The target is a NADAR family protein, or possibly one domain of it, with this sequence: MQNAKVIDFFDGEWKYLSNFYGGPIIYNCLKYGTVEAAFQAQKTLLKNVQFEFTLMTAPQAKRAGRKVLLRRDWNEVKDKIMEDLVRLKFQIPKYREVLLSTGDAELVEGNWWKDTYWGVCAGIGHNKLGKILMKIRSELRRS

Its binding site is a mostly helical patch, and the binder is a nanobody that starts as: QVQLQESGGGLVQPGGSLRLSCAASGTTISKLNMGWYRQAPGKERELVASIFTSGITLYAESVEGRFTISRDNVKNTLYLQMNSLKPEDTAMYYCRDILSDSWGQGTQVTVSS

Modelled complex:
């Protein structure tokens, strides 16, 4: 048995746990290259602007998302949207295999860019993405 | 099918400015998601700037604050205004219709050291 482990950065062999890698993601009839692009697109309800995110890489989408006028209910829906998108990604067999291979390891989205909502920076953060990943890992084991 | 023709390149001293043009035909440029790309010798082609139909613009980190992408819908022309040019900006510059993956033939920009 492997010792209990913490996976605290989503790089190297674990890069497909990151929203920046892996796809495509089909959500509400639009095909995005990554979870990141799909997530940033949902900051607006305008379908024509959402379509533009299907043409972007994850870094481009992150930057463009800072320029989008936020829908009024963003803070109320963003967690559910993130969970739904991540669930779609890990239904893809290649990425499902990677997530399941993490065993019972604690999954932490460590980062240096000070994201303490979705991840952890310098030991501080809610790690909501890591929690979503562990929840989906458990769901996949039951299916 | 869209056809694209770049112009406006040339030789310029460091700190100088150039404006590149990309004349489009075959469709209306305001309906296109467009980009400027560049390729220096021995390097891969890289995105410099994009403009989307919504008006959202994106820039490579290396050019942000110095370059400006814009379009003139009357002239059906895409522009790249390049200010504060550096030797590392030396490259062949191309315009592209992102969705159709149509490219122009390129225009050379050389920033002499």

At the site, target helices supply Val49, Phe51, Glu52, Leu55, Gln60, Arg63, Ala64 and Lys67, while loops add Met56 and Val68. Numbering runs sequentially along each chain and follows no antibody scheme. Nothing here is measured; every structure and every effect on binding is predicted.

The starting binder works mainly through its second binding loop, CDR2. Its Phe52 rests against target Glu52, Leu55 and Met56, and its Leu58 against Met56, Gln60, Arg63 and Ala64. Binder Thr53 and Ser54 hydrogen-bond to Glu52, and binder Thr57 makes a backbone hydrogen bond with Lys67. Asn33 in CDR1 and Leu99 in CDR3 both touch target Leu55. This design is the initial running best, and each mutant is built on whichever design holds that place.

For the F52L/S54K mutant, we'd expect binding to be far weaker than the running best's. It gives up both the Phe52 ring and the hydroxyl of Ser54, each in contact with target Glu52. Lysine could in principle pair with that glutamate, but no reliable binding pose emerges.

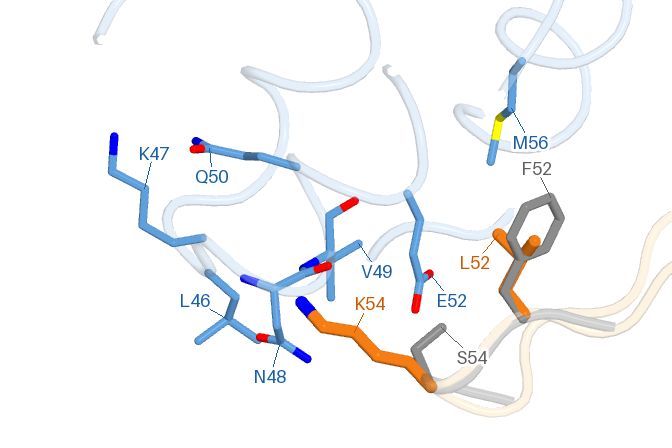
F52L and S54K are overlaid on the earlier pose near target Glu52 and Met56, with old side chains gray, new ones orange and target residues blue. Dashes in these pictures mark polar contacts in a single prediction; the text follows the consensus of the predictions, so the two can differ.

In the presence of I56Y, predicted binding appears greatly diminished. Ile56 in CDR2 only grazes target Val49, Glu52 and Ala64, yet the tyrosine version cannot be placed with confidence. A lightly engaged position may still lack room for a ring.

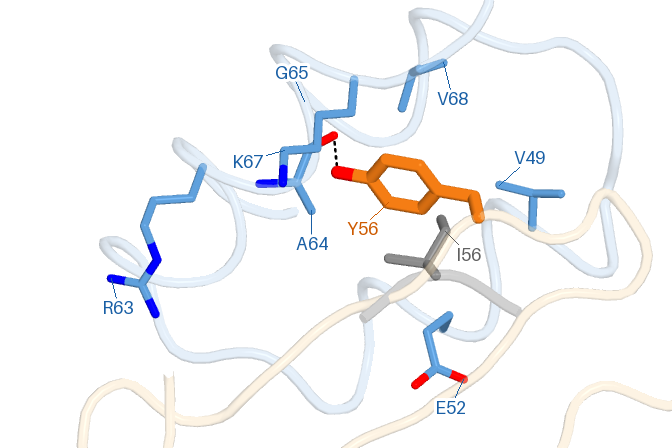
I56Y is shown with target Val49, Glu52 and Ala64.

Engineered into the running best, N33L, F52L and S54A are predicted to loosen binding severely. Asn33 loses its amide beside target Leu55, Phe52 its ring, and Ser54 its hydroxyl at target Glu52. With no dependable pose, these costs cannot be separated.

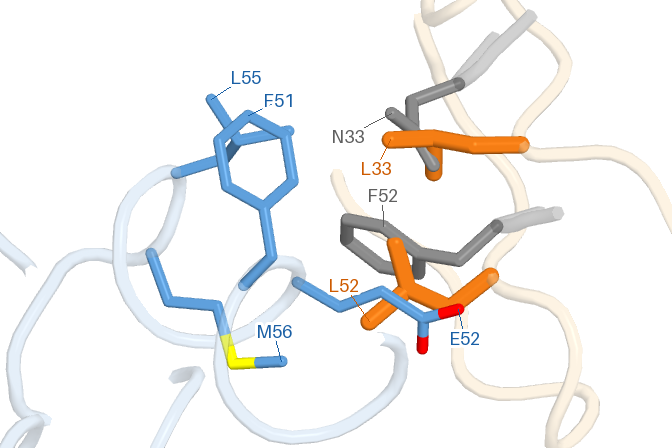
F52L and N33L are shown with target Glu52, Leu55 and Met56.

In comparison to the running best, the binder carrying N33Y shows a large loss of predicted affinity. The compact asparagine sits against target Leu55, whereas tyrosine yields no convincing complex, perhaps because its rigid ring fits poorly there.

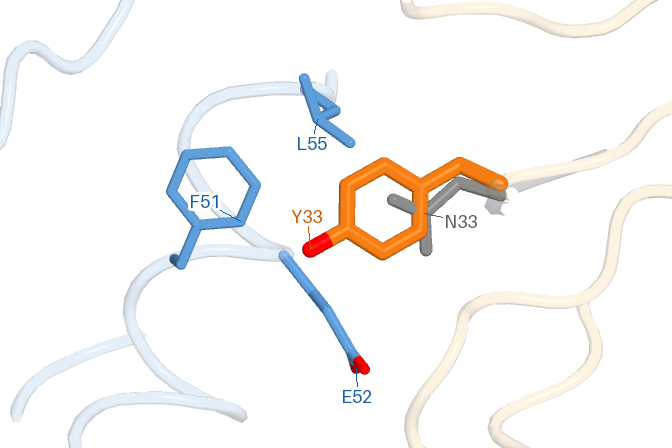
N33Y is overlaid on the earlier pose near target Phe51, Glu52 and Leu55.

For N33Q/F52K/T53R, we'd expect much weaker binding. The mutations alter contacts with target Glu52, Leu55 and Met56, and the pose becomes uncertain. Positive charge might seem suited to Glu52, but lysine is probably a poor substitute for a ring against leucine and methionine.

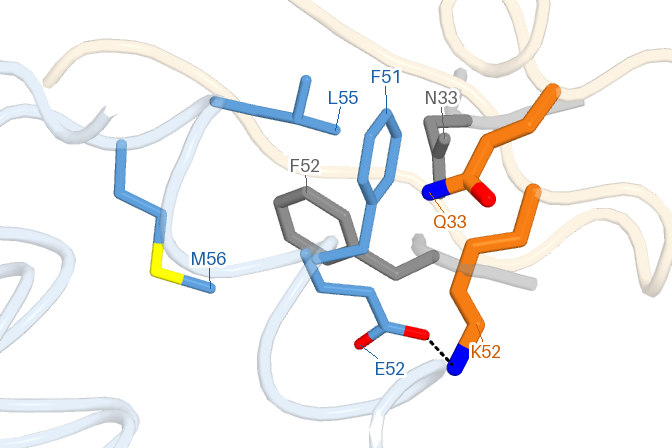
F52K and N33Q are shown with target Glu52, Leu55 and Met56.

With F52Y and I56L present, modelled binding appears enhanced. Tyr52 keeps the ring's contacts with target Glu52, Leu55 and Met56, while Leu56 leans on target Lys67 in place of isoleucine's glancing contacts. Binder Leu47 also meets target Gln60. The added packing may explain the gain, though neither mutation can be credited alone. Both are carried forward.

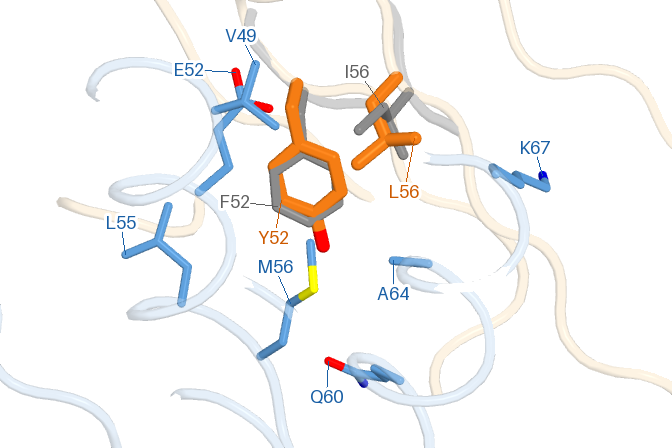
F52Y and I56L are shown with target Glu52, Leu55, Met56 and Lys67.

Introduced into this new running best, Y59E is predicted to tighten binding. Tyr59 in CDR2 only brushes target Arg63 and Lys67, whereas Glu59 forms a backbone hydrogen bond with the first and a salt bridge with the second. An acid plausibly suits this basic patch, enough to offset losing the contact between binder Leu47 and target Gln60. The mutation is kept.

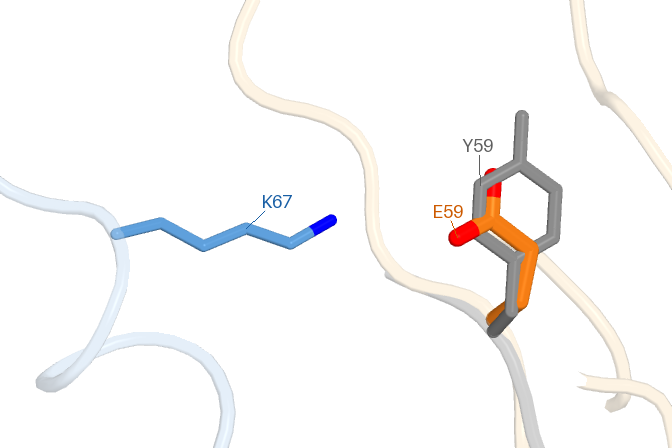
Y59E is shown with target Lys67.

Compared with the running best, the binder carrying N33I and T57V shows a steep drop in computed affinity. Two polar residues, one touching target Leu55 and the other bonded to target Lys67, become hydrophobic, and no trustworthy pose remains. Either mutation could be responsible.

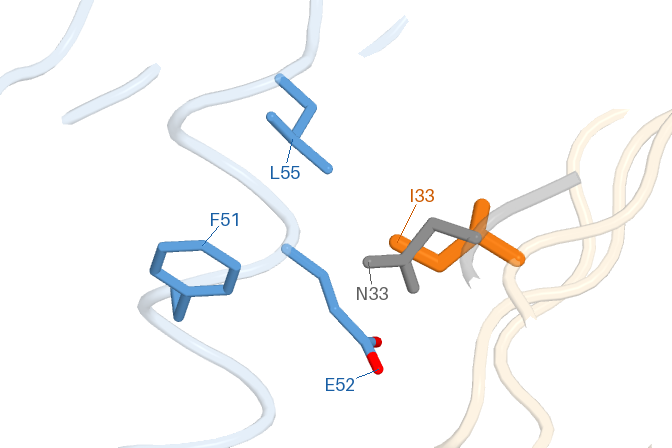
N33I is shown with target Phe51, Glu52 and Leu55.

For the T53V/L56I/I98K mutant, we'd expect binding to be stronger than the running best's. Val53 retains a backbone hydrogen bond with target Glu52 but loses threonine's additional bond. Position 56 returns to isoleucine, trading its packing against target Lys67 for several faint contacts. In CDR3, Ile98 only skims target Leu55, and Lys98 finds no steady partner. The salt bridge from binder Glu59 disappears too, so the contacts do not explain the gain. This mutant becomes the running best.

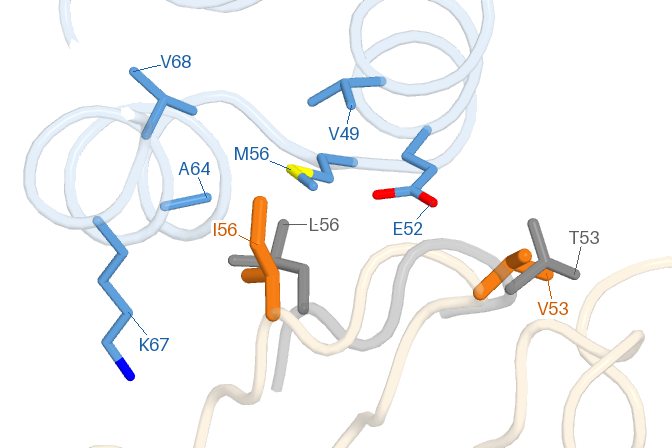
L56I and T53V are shown with target Val49, Glu52, Ala64 and Lys67.

In the presence of Y52R and S54K, predicted binding appears sharply reduced. Long cations replace the ring and hydroxyl that meet target Glu52, and the binder has no well-defined placement. Opposite charge apparently cannot stand in for that fit.

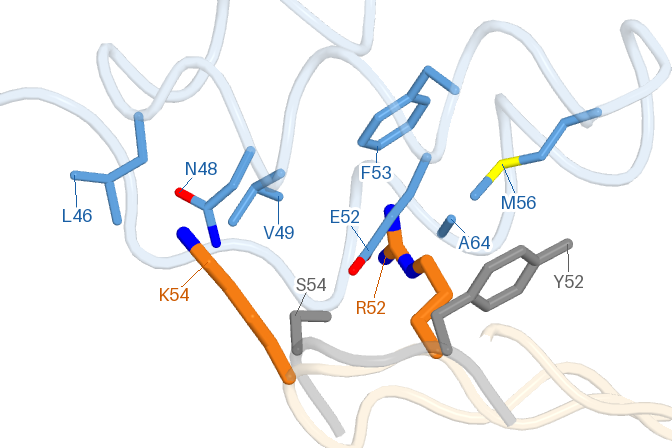
Y52R and S54K are overlaid on the earlier pose near target Glu52 and Met56.

Engineered into the running best, V53R and S54Y loosen modelled binding greatly. Both positions keep backbone hydrogen bonds with target Glu52, but serine's additional bond gives way to tyrosine packing against target Asn48 and Glu52. Binder Glu59 also loses its bond with target Arg63. New contacts from binder Ile56 and Leu99 to target Ala64 and Phe51, respectively, seem unable to make up for the lost hydrogen bonds.

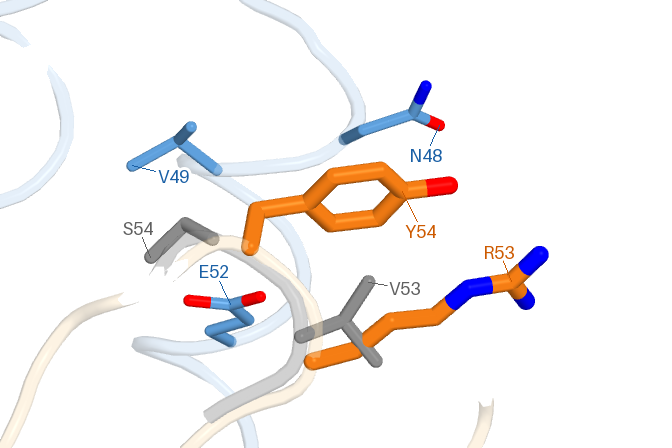
S54Y and V53R are shown with target Asn48, Val49 and Glu52.

Relative to the running best, the binder carrying N33H, Y52R and L99Q shows a major loss of predicted affinity. All three original residues touch target Leu55, Leu99 only lightly by now. No credible pose results, possibly because this hydrophobic spot is offered more polar partners.

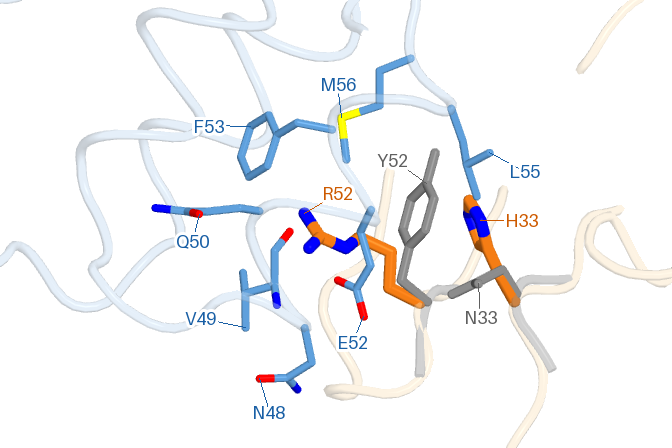
Y52R and N33H are overlaid on the earlier pose near target Glu52, Leu55 and Met56.

For N33R/Y52W, we'd expect weaker binding. Arg33 leaves target Leu55 for Phe51 and a salt bridge with Glu52. Trp52 also leaves Leu55, spreading across target Val49, Glu52, Phe53, Met56, Ala64 and Val68. Binder Leu47, Glu61 and Leu99 gain contacts, but Ser54 loses its hydrogen bonds with target Glu52, and Leu58 parts from target Gln60. The new interactions seem to displace more valuable ones.

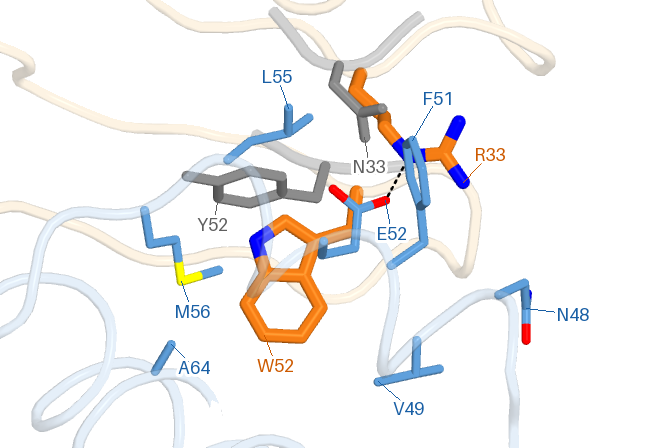
Y52W and N33R are shown with target Phe51, Glu52, Leu55 and Met56.

With Y52H present, computed binding appears greatly diminished. Tyrosine spans target Glu52, Leu55 and Met56, whereas histidine gives no reliable pose. Its smaller, more polar ring probably covers that surface poorly.

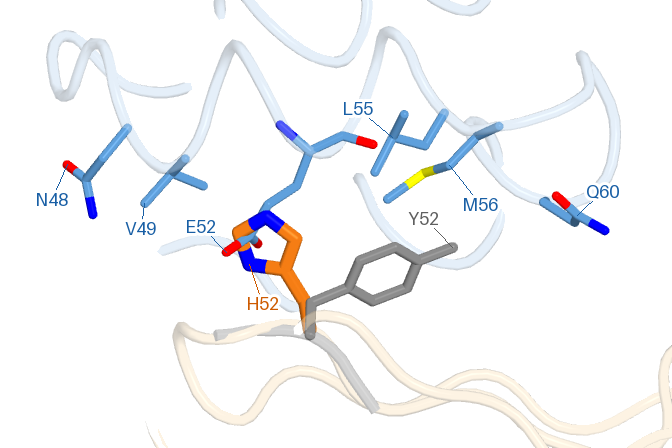
Y52H is overlaid on the earlier pose near target Glu52, Leu55 and Met56.

Added to the running best, S54K and L58Y are expected to loosen binding drastically. The serine bonded to target Glu52 is removed, and a bulky ring replaces the leucine lying against target Gln60, Arg63 and Ala64. The complex is too uncertain to show which matters more.

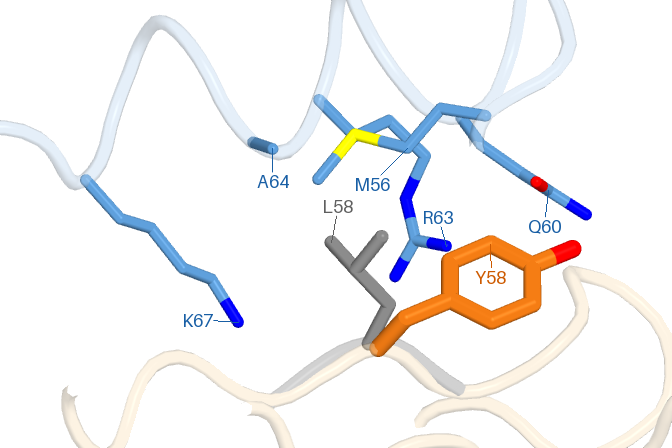
L58Y is overlaid on the earlier pose near target Gln60, Arg63 and Ala64.

In comparison to the running best, the binder carrying S54R and L99Y shows a large fall in predicted affinity. Larger side chains replace the serine at target Glu52 and the leucine that skims target Leu55, leaving no clear pose. This fits a need for serine, although L99Y may contribute.

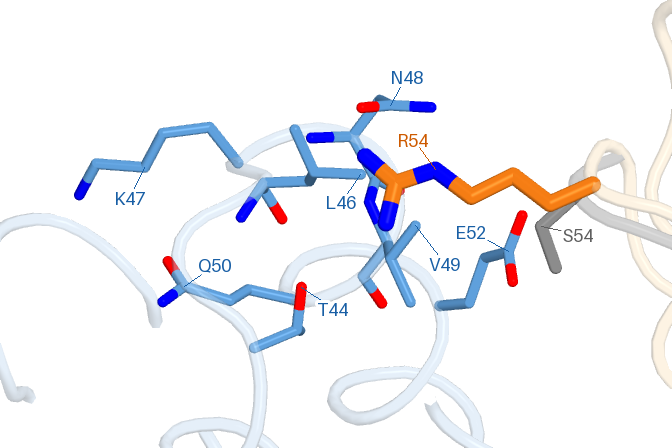
S54R is overlaid on the earlier pose near target Asn48, Val49 and Glu52.

For the Y52L mutant, we'd expect far weaker binding. Without the ring against target Glu52, Leu55 and Met56, the binder cannot be confidently positioned. Hydrophobicity alone seems insufficient, suggesting that a broad, flat face matters.

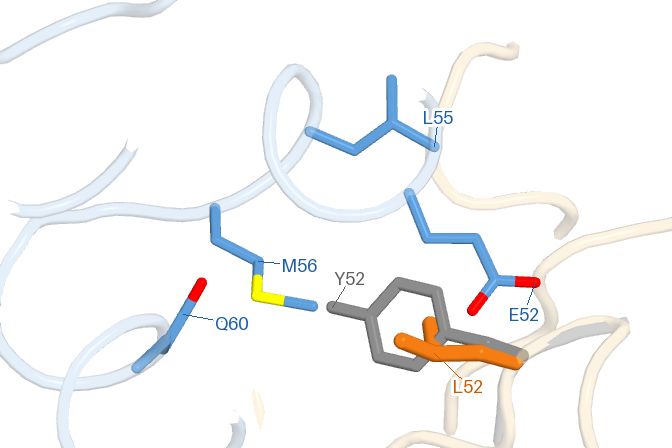
Y52L is overlaid on the earlier pose near target Glu52, Leu55 and Met56.

The best design overall carries F52Y, T53V, Y59E and I98K, with position 56 back at isoleucine. It is predicted to bind far better than the start, and its interface is modelled with confidence. Its sequence is: QVQLQESGGGLVQPGGSLRLSCAASGTTISKLNMGWYRQAPGKERELVASIYVSGITLEAESVEGRFTISRDNVKNTLYLQMNSLKPEDTAMYYCRDKLSDSWGQGTQVTVSS

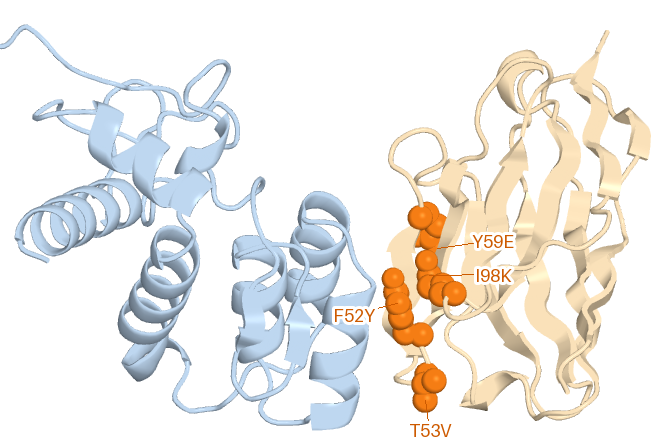
The final complex has the target in pale blue and the binder in pale orange, with side chains that differ from the start as orange spheres.

For this target, the predictions favor an interface carried by CDR2. Binder position 52 does best with tyrosine or phenylalanine over target Glu52, Leu55 and Met56. Ser54 supplies hydrogen bonds to Glu52, and every mutant replacing it fares much worse, though none changes it alone. Valine suffices at binder position 53, where a backbone bond persists. Along the target stretch from Gln60 to Lys67, the favored arrangement has Leu58 for packing, with Thr57 and an acidic Glu59 making backbone hydrogen bonds. An aliphatic residue at binder position 56 and the compact Asn33 against target Leu55 complete it.

The predictions argue against tyrosine at binder positions 33 and 56, and against leucine or histidine at 52. They also disfavor every tested combination that puts lysine or arginine at 33, 52, 53 or 54, however inviting the charge of target Glu52 looks.